# Fitting a minibinder to levodione reductase

One lysine stood out on our target, bacterial levodione reductase: it reached from a helix to hydrogen-bond with the backbone of the binder's proline-rich loop. Elsewhere, a binder helix lay against a target helix, and the binder's second strand paired with a target strand.

The target: MYNNAGIGGKQASLVEYDIDVFKKVIDINLLGVYYGMKYVIPELQKNGGGRIVNVASVGGIRGVLNQTAYVATKHAVAGMTKNAALEYAKDNILTNAIEYASKNPTRKLGDPKDVGNLVAYLLSDENGYVSGQVIAIDGGESNMYGNS

The starting minibinder: SEIAEILETVVERLEERAERRGRKRKVRLRAPPEAPPPPPGPDPVSIQLNLYVPPPPPDDDDDEIPVIIELPPKRGGRLPRREITLDDIRRLS

Predicted structure:
């Protein structure tokens, strides 16, 4: 019932989530990534390979419940990243994803420069073997006390 | 925007890495070869940046570092087909 966040994509519990909003989030955040890889990978193959990095922020949405469409796209992008890495390793195409916690006024969880530094390495020819990875840049928060 | 700051750092570091390898190369940003139009209706908040870098060319010409950049489609426009600037990214992100 109550929604107090101004985050894009309508917030609602899973059952109450607006279907048209869900579809639009899928179209932009999931299919957008798929289309990018679909159209660019053939070009990389013709040029002898390359490096792909898909970057998404999770900091502004991380602490907000009722984001079923966004959560679905996050997992789908992770899967597509791993699949592309597997399928196109033979073409010298290394594919990774970055999930970072963005800054907010009350917390300083991530610095865009830290994200840029890692992304630049992954995109460079110095990256010879890191592929299929989904790397969180969140100061370890996603794995905090995650020992089982 | 955070996307523009991330990209600015990526550009700077790629150029620095090329220079350390003995090649003074400049990043040239361009859009993917094709992109679907944005879906109708209001743009949801989307914080995605997708980057693609082909391998460096052979050591036989004045080299650039081509970087293909993809942003979520927005009603306010697409990335241009010409060389993209950081100002284009700031406006569209």
């Amino acid at each position: 019932m109550y929604n107090n966040a101004g985050i894009g994509g309508k917030q609602a519990s899973l059952v109450e989530y607006d279907i048209d909003v869900f579809k639009k989030v899928i179209d932009i955040n999931l299919l957008g990534v798929y289309y990018g890889m679909k159209y660019v990978i053939p070009e990389l193959q013709k040029n002898g390979g390359g490096r792909i990095v898909n970057v998404a922020s999770v900091g502004g949405i991380r602490g907000v419940l009722n984001q079923t469409a966004y959560v679905a796209t996050k997992h789908a992008v992770a899967g597509m990243t791993k699949n592309a890495a597997l399928e196109y390793a033979k073409d010298n195409i290394l594919t990774n994803a970055i999930e970072y916690a963005s800054k907010n006024p009350t917390r300083k969880l991530g610095d865009p420069k830290d994200v840029g530094n890692l992304v630049a390495y992954l995109l460079s020819d110095e990256n010879g073997y890191v592929s299929g990875q989904v790397i969180a840049i969140d100061g370890g928060e996603s794995n905090m006390y995650g020992n089982s | 925007s955070e996307i523009a700051e991330i990209l600015e750092t990526v550009v700077e570091r790629l150029e620095e890495r090329a220079e350390r390898r003995g090649r003074k190369r400049k990043v040239r940003l361009r859009a993917p070869p094709e992109a679907p139009p944005p879906p109708p209706g209001p743009d949801p908040v989307s914080i995605q940046l997708n980057l693609y870098v082909p391998p460096p060319p052979p050591d036989d010409d004045d080299d650039e570092i081509p970087v293909i950049i993809e942003l979520p489609p927005k009603r306010g426009g697409r990335l241009p087909r010409r060389e993209i600037t950081l100002d284009d990214i700031r406006r569209l992100s």

Every structure and change in binding here was computed, and none was measured at the bench. All mutations were in the binder, each variant building on the best design so far.

## The helix and the paired strand

Histidine in place of Leu14, with valine in place of Gln48: probable impairment of binding, and a large one. Helix position 14 lost the target's Ala120. On the strand, valine touched the target's Val33 but could not supply glutamine's hydrogen bond to the target's Asn29 backbone. Either loss may have mattered.

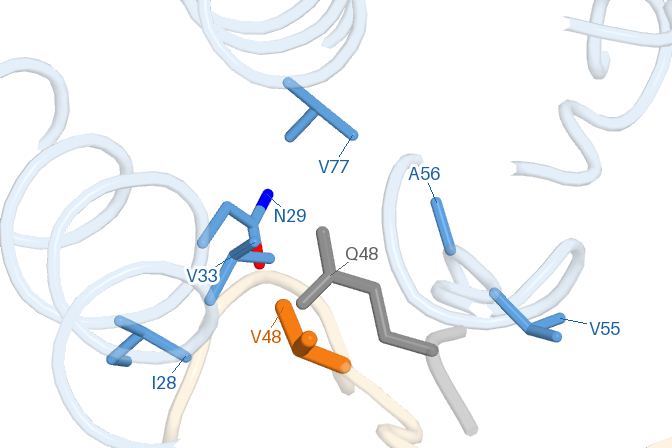
Valine in place of Gln48 near the target's Asn29 and Val33, with the old side chain gray, the new one orange and target residues blue. Here and below, any dashes link polar atoms that lie close in one sampled model; some don't hold up in repeat predictions, and the text doesn't count them.

Were the binder to take on phenylalanine in place of Arg17 and asparagine in place of Val45, the predicted result would be little change in binding. The ring traded a salt bridge to the target's Glu126 for broader contact around its Ala120 and Ser124, perhaps an even exchange. Loop position 45 only grazed the target either way. Neither mutation was kept.

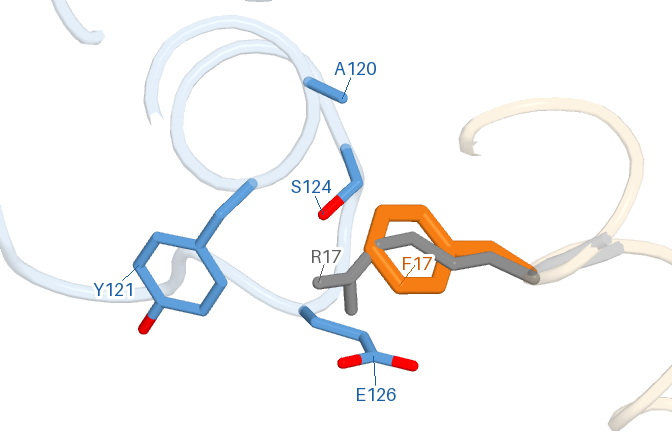
Phenylalanine in place of Arg17, with the target's Ala120, Tyr121, Ser124 and Glu126.

Predicted binding with asparagine in place of Arg21, isoleucine in place of Arg30 and arginine in place of Tyr52 was impaired. The first two removed salt bridges to the target's Asp125, Glu126 and Glu43. The third lost the target's Met37 and put a charge beside its Val40 and Ile52, probably an uncomfortably greasy setting.

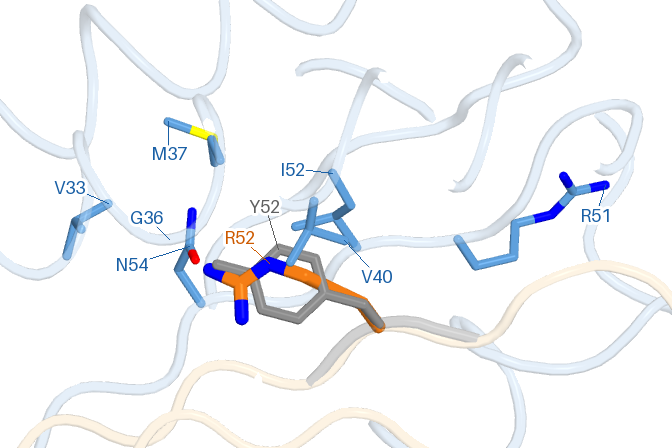
Arginine in place of Tyr52, with the target's Gly36, Met37, Val40 and Ile52.

Next came tyrosine in place of Ile6 and aspartate in place of Tyr52. The predicted call: greatly reduced binding. The variant could not be placed reliably, so its contacts were unknown. Ile6 had nestled against the target's Tyr100, Pro112 and Val115; crowding there, or burying a charge at binder position 52, could have been responsible.

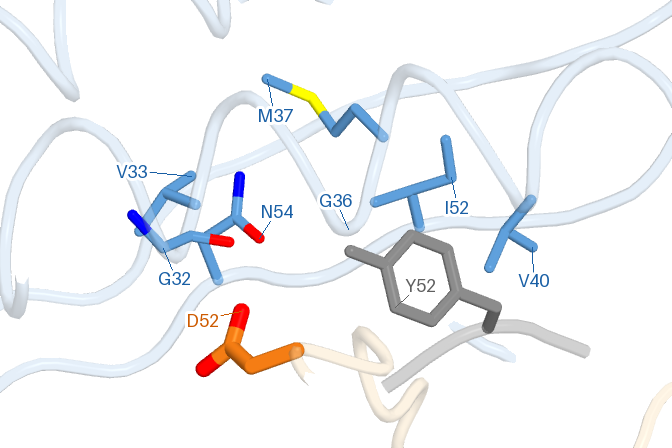
Aspartate in place of Tyr52, laid onto the earlier design's pose, near the target's Met37, Val40 and Ile52.

## The loops and their neighbours

Tyrosine in place of Glu2, leucine in place of Pro36 and tryptophan in place of Tyr52: probable impairment. The binder's Tyr2 hydrogen-bonded to the target's Gly110 backbone instead of its Tyr100 and Lys103, and leucine added the target's Tyr39. Tryptophan reached the target's Leu44 but lost its Met37, suggesting that the larger ring fitted less well.

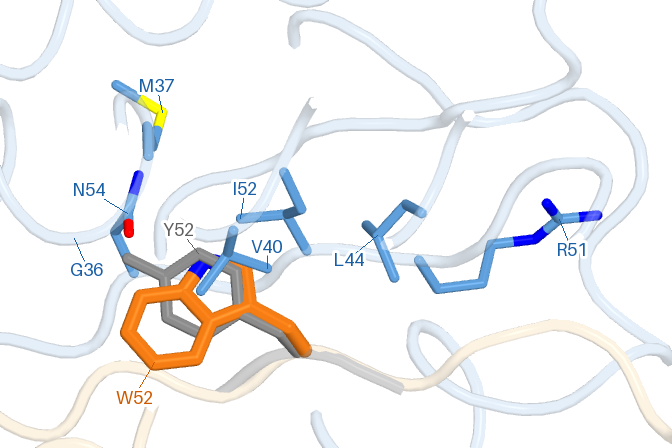
Tryptophan in place of Tyr52, with the target's Met37, Val40, Leu44 and Ile52.

With aspartate in place of Pro42 and asparagine in place of Ile68, the expected result was weaker binding. Aspartate exchanged a backbone hydrogen bond for a salt bridge with that prominent target lysine, Lys24. Asparagine, on the third strand, let go of the target's Val40. The new charge pair apparently could not offset the losses.

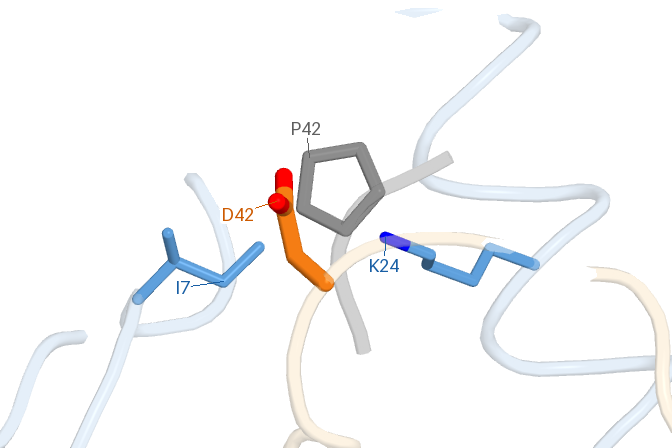
Aspartate in place of Pro42, with the target's Ile7 and Lys24.

Modelled binding with lysine in place of Arg21, phenylalanine in place of Ile47 and arginine in place of Pro55 was improved. Isoleucine had met only the target's Ser57, whereas the ring also reached its Val55, Ala56 and Tyr100. Arginine made a backbone hydrogen bond with the target's Gly49, plausibly using the amide hydrogen that proline lacks. Lysine gave up position 21's salt bridges. No single mutation could be credited, and all three were carried forward.

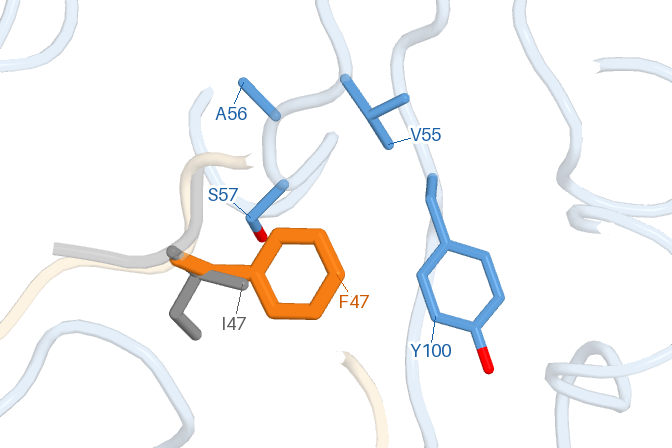
Phenylalanine in place of Ile47, with the target's Val55, Ala56, Ser57 and Tyr100.

## The helix and the strands

We then looked at glutamate in place of Arg13, serine in place of Pro33 and tyrosine in place of Leu51. The predicted call: reduced binding. Serine left the target's Tyr39 to bond with its Glu43, and tyrosine added the target's Val55 and Val119. But glutamate lost the hydrogen bond to the target's Asn117, and the binder's loop loosened around the target's Lys24, possibly outweighing those gains.

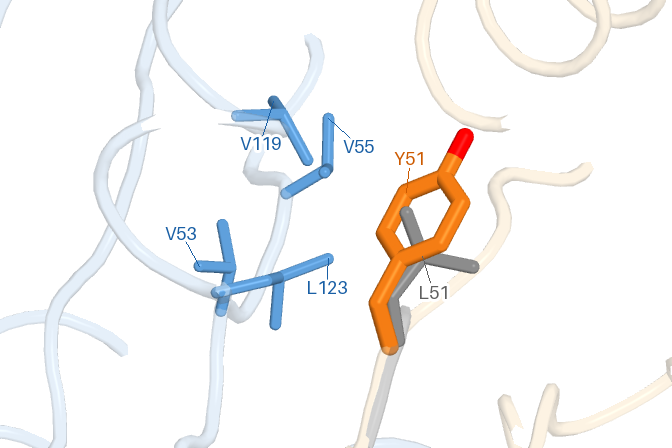
Tyrosine in place of Leu51, with the target's Val53, Val55, Val119 and Leu123.

Phenylalanine in place of Arg17, with arginine in place of Glu70: probable improvement. The ring again replaced a salt bridge with broader contact. On the third strand, glutamate had hardly reached the target, while arginine, longer and a hydrogen-bond donor, engaged the backbone of the target's Ile28 and Gly32. The ring's earlier neutral showing pointed toward arginine, without isolating it. Both were kept.

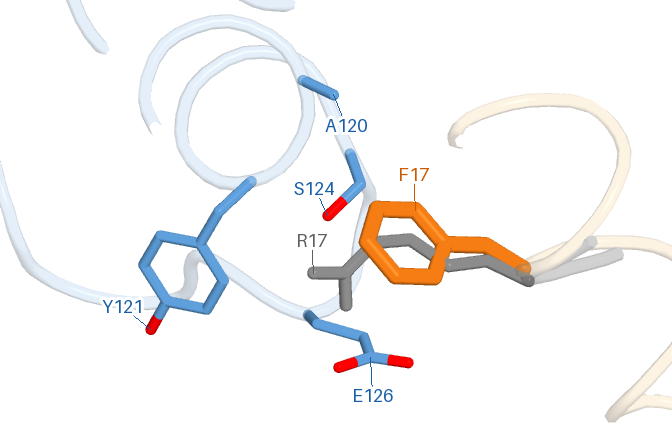
Phenylalanine in place of Arg17, beside the target's Ala120, Tyr121, Ser124 and Glu126.

Were the binder to take on proline in place of Gln48 and alanine in place of Arg55, the computed result would be a large loss of binding. Proline removed the hydrogen bond to the target's Asn29 backbone and may have distorted the strand, since the binder's Phe47 lost its backbone pairing with the target's Ser57. Alanine retained its backbone bonds but forfeited a salt bridge that arginine by now made with the target's Asp125.

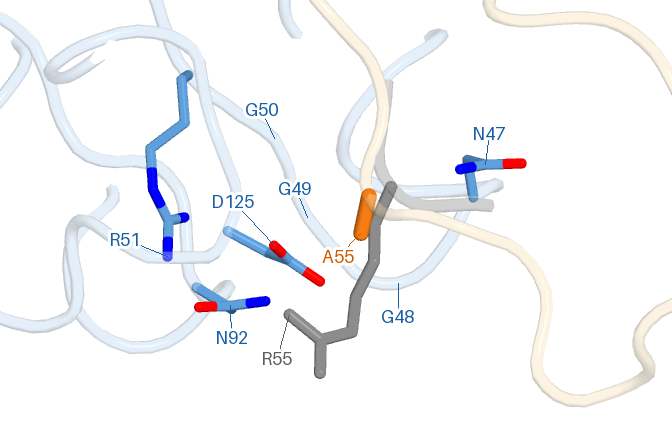
Alanine in place of Arg55, with the target's Asn47, Gly49, Arg51 and Asp125.

## The proline-rich loop and the strands

Predicted binding with leucine in place of Pro36 and threonine in place of Tyr52 was severely impaired. Leucine rested on the target's Tyr35, as proline had. Threonine gained the target's Leu44 but lost its Gly36 and Met37, and was probably too short to cover that patch.

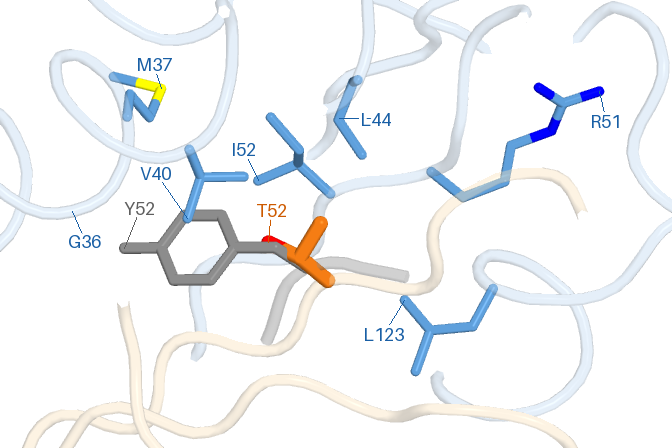
Threonine in place of Tyr52, with the target's Gly36, Met37, Val40 and Leu44.

Next came tyrosine in place of Gly41 and leucine in place of Tyr52. The predicted call: sharply reduced binding. The new loop tyrosine leaned on the target's Lys24 and Ile28, without glycine's backbone hydrogen bond. Leucine, like threonine, missed the target's Gly36 and Met37, hinting that greasiness alone was insufficient.

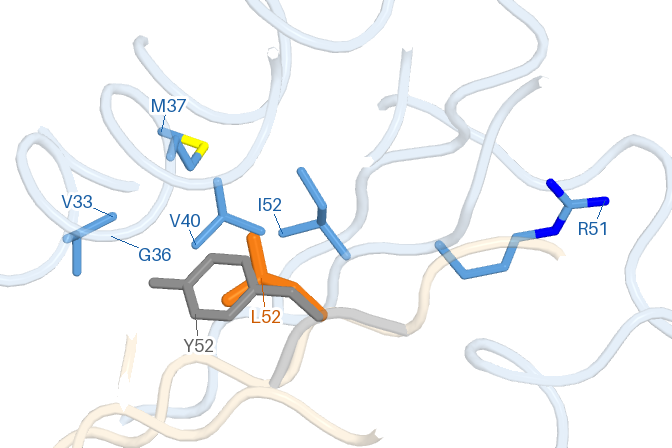
Leucine in place of Tyr52, with the target's Gly36, Met37, Val40 and Ile52.

Methionine in place of Leu51, with phenylalanine in place of Tyr52: probable impairment. Both strand residues kept their predecessors' partners, although the binder's Ile6 slipped from the target's Tyr100. The contacts offered no clear explanation.

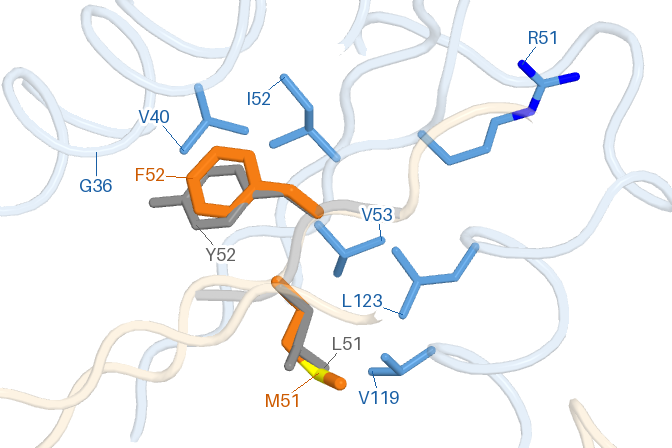
Phenylalanine in place of Tyr52 and methionine in place of Leu51, with the target's Val40, Ile52, Val53 and Leu123.

With glutamine in place of Pro39 and valine in place of Leu49, the expected result was essentially unchanged binding. Glutamine traded proline's close fit against the target's Lys24 and Asp27 for an added backbone bond to the latter. Valine, well suited to strands, preserved the pairing with the target's Val55 and settled against it. Neither was adopted.

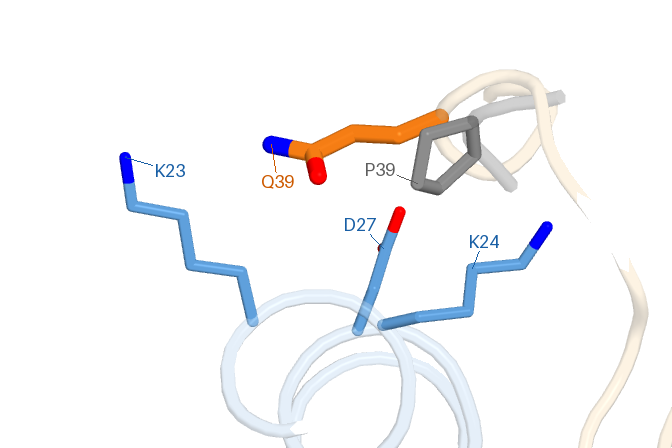
Glutamine in place of Pro39, with the target's Lys23, Lys24 and Asp27.

Modelled binding with leucine in place of Pro33, valine in place of Leu49 and glutamate in place of Arg70 was impaired. Position 33 shifted from the target's Tyr39 to its Glu43, and valine behaved as before. Glutamate surrendered the bonds to the target's Ile28 and Gly32, again suggesting that arginine mattered, though leucine could have contributed.

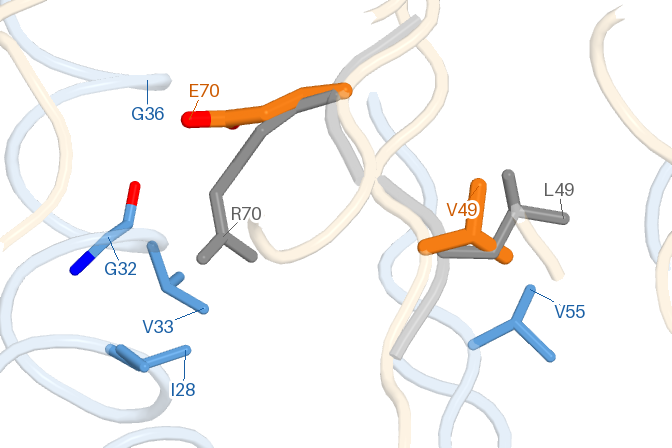
Valine in place of Leu49 and glutamate in place of Arg70, with the target's Ile28, Gly32, Gly36 and Val55.

## The whole interface

The best design overall carried phenylalanine in place of Arg17, lysine in place of Arg21, phenylalanine in place of Ile47, arginine in place of Pro55 and arginine in place of Glu70. It was predicted to bind far better than the start, with a confidently modelled interface.

Its sequence: SEIAEILETVVERLEEFAERKGRKRKVRLRAPPEAPPPPPGPDPVSFQLNLYVPRPPPDDDDDEIPVIIRLPPKRGGRLPRREITLDDIRRLS

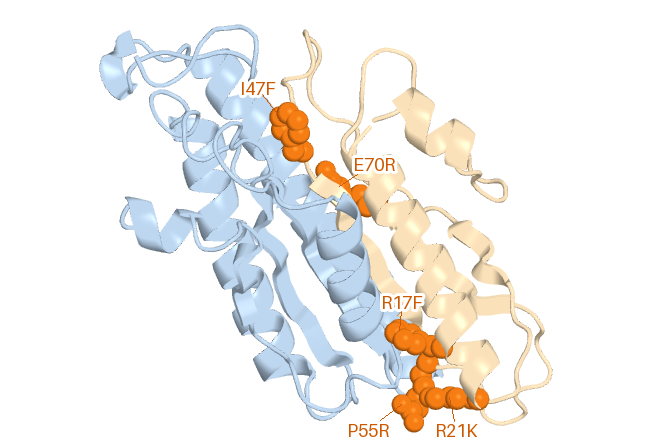
The final complex, with the target pale blue, the binder pale orange and side chains that differ from the start as orange spheres.

So what did this target want? The predictions favored a binder strand paired with the target's backbone, with Gln48 donating a hydrogen bond, Leu51 against the target's Leu123, and Tyr52 covering the hydrophobic patch around the target's Val40. The binder's helix offered nonpolar Ile6, Val10 and Leu14, and accommodated phenylalanine at 17. The predicted gains came with an aromatic ring at binder position 47, arginine at 55 near the target's Gly49 and Asp125, and arginine at 70 reaching the target's helical backbone.

Because mutations always came in groups, each individual preference remained an inference. Still, the predictions argued against putting valine or proline at binder position 48, stripping the nonpolar contact from position 68, or replacing the binder's Tyr52, even with another aromatic residue.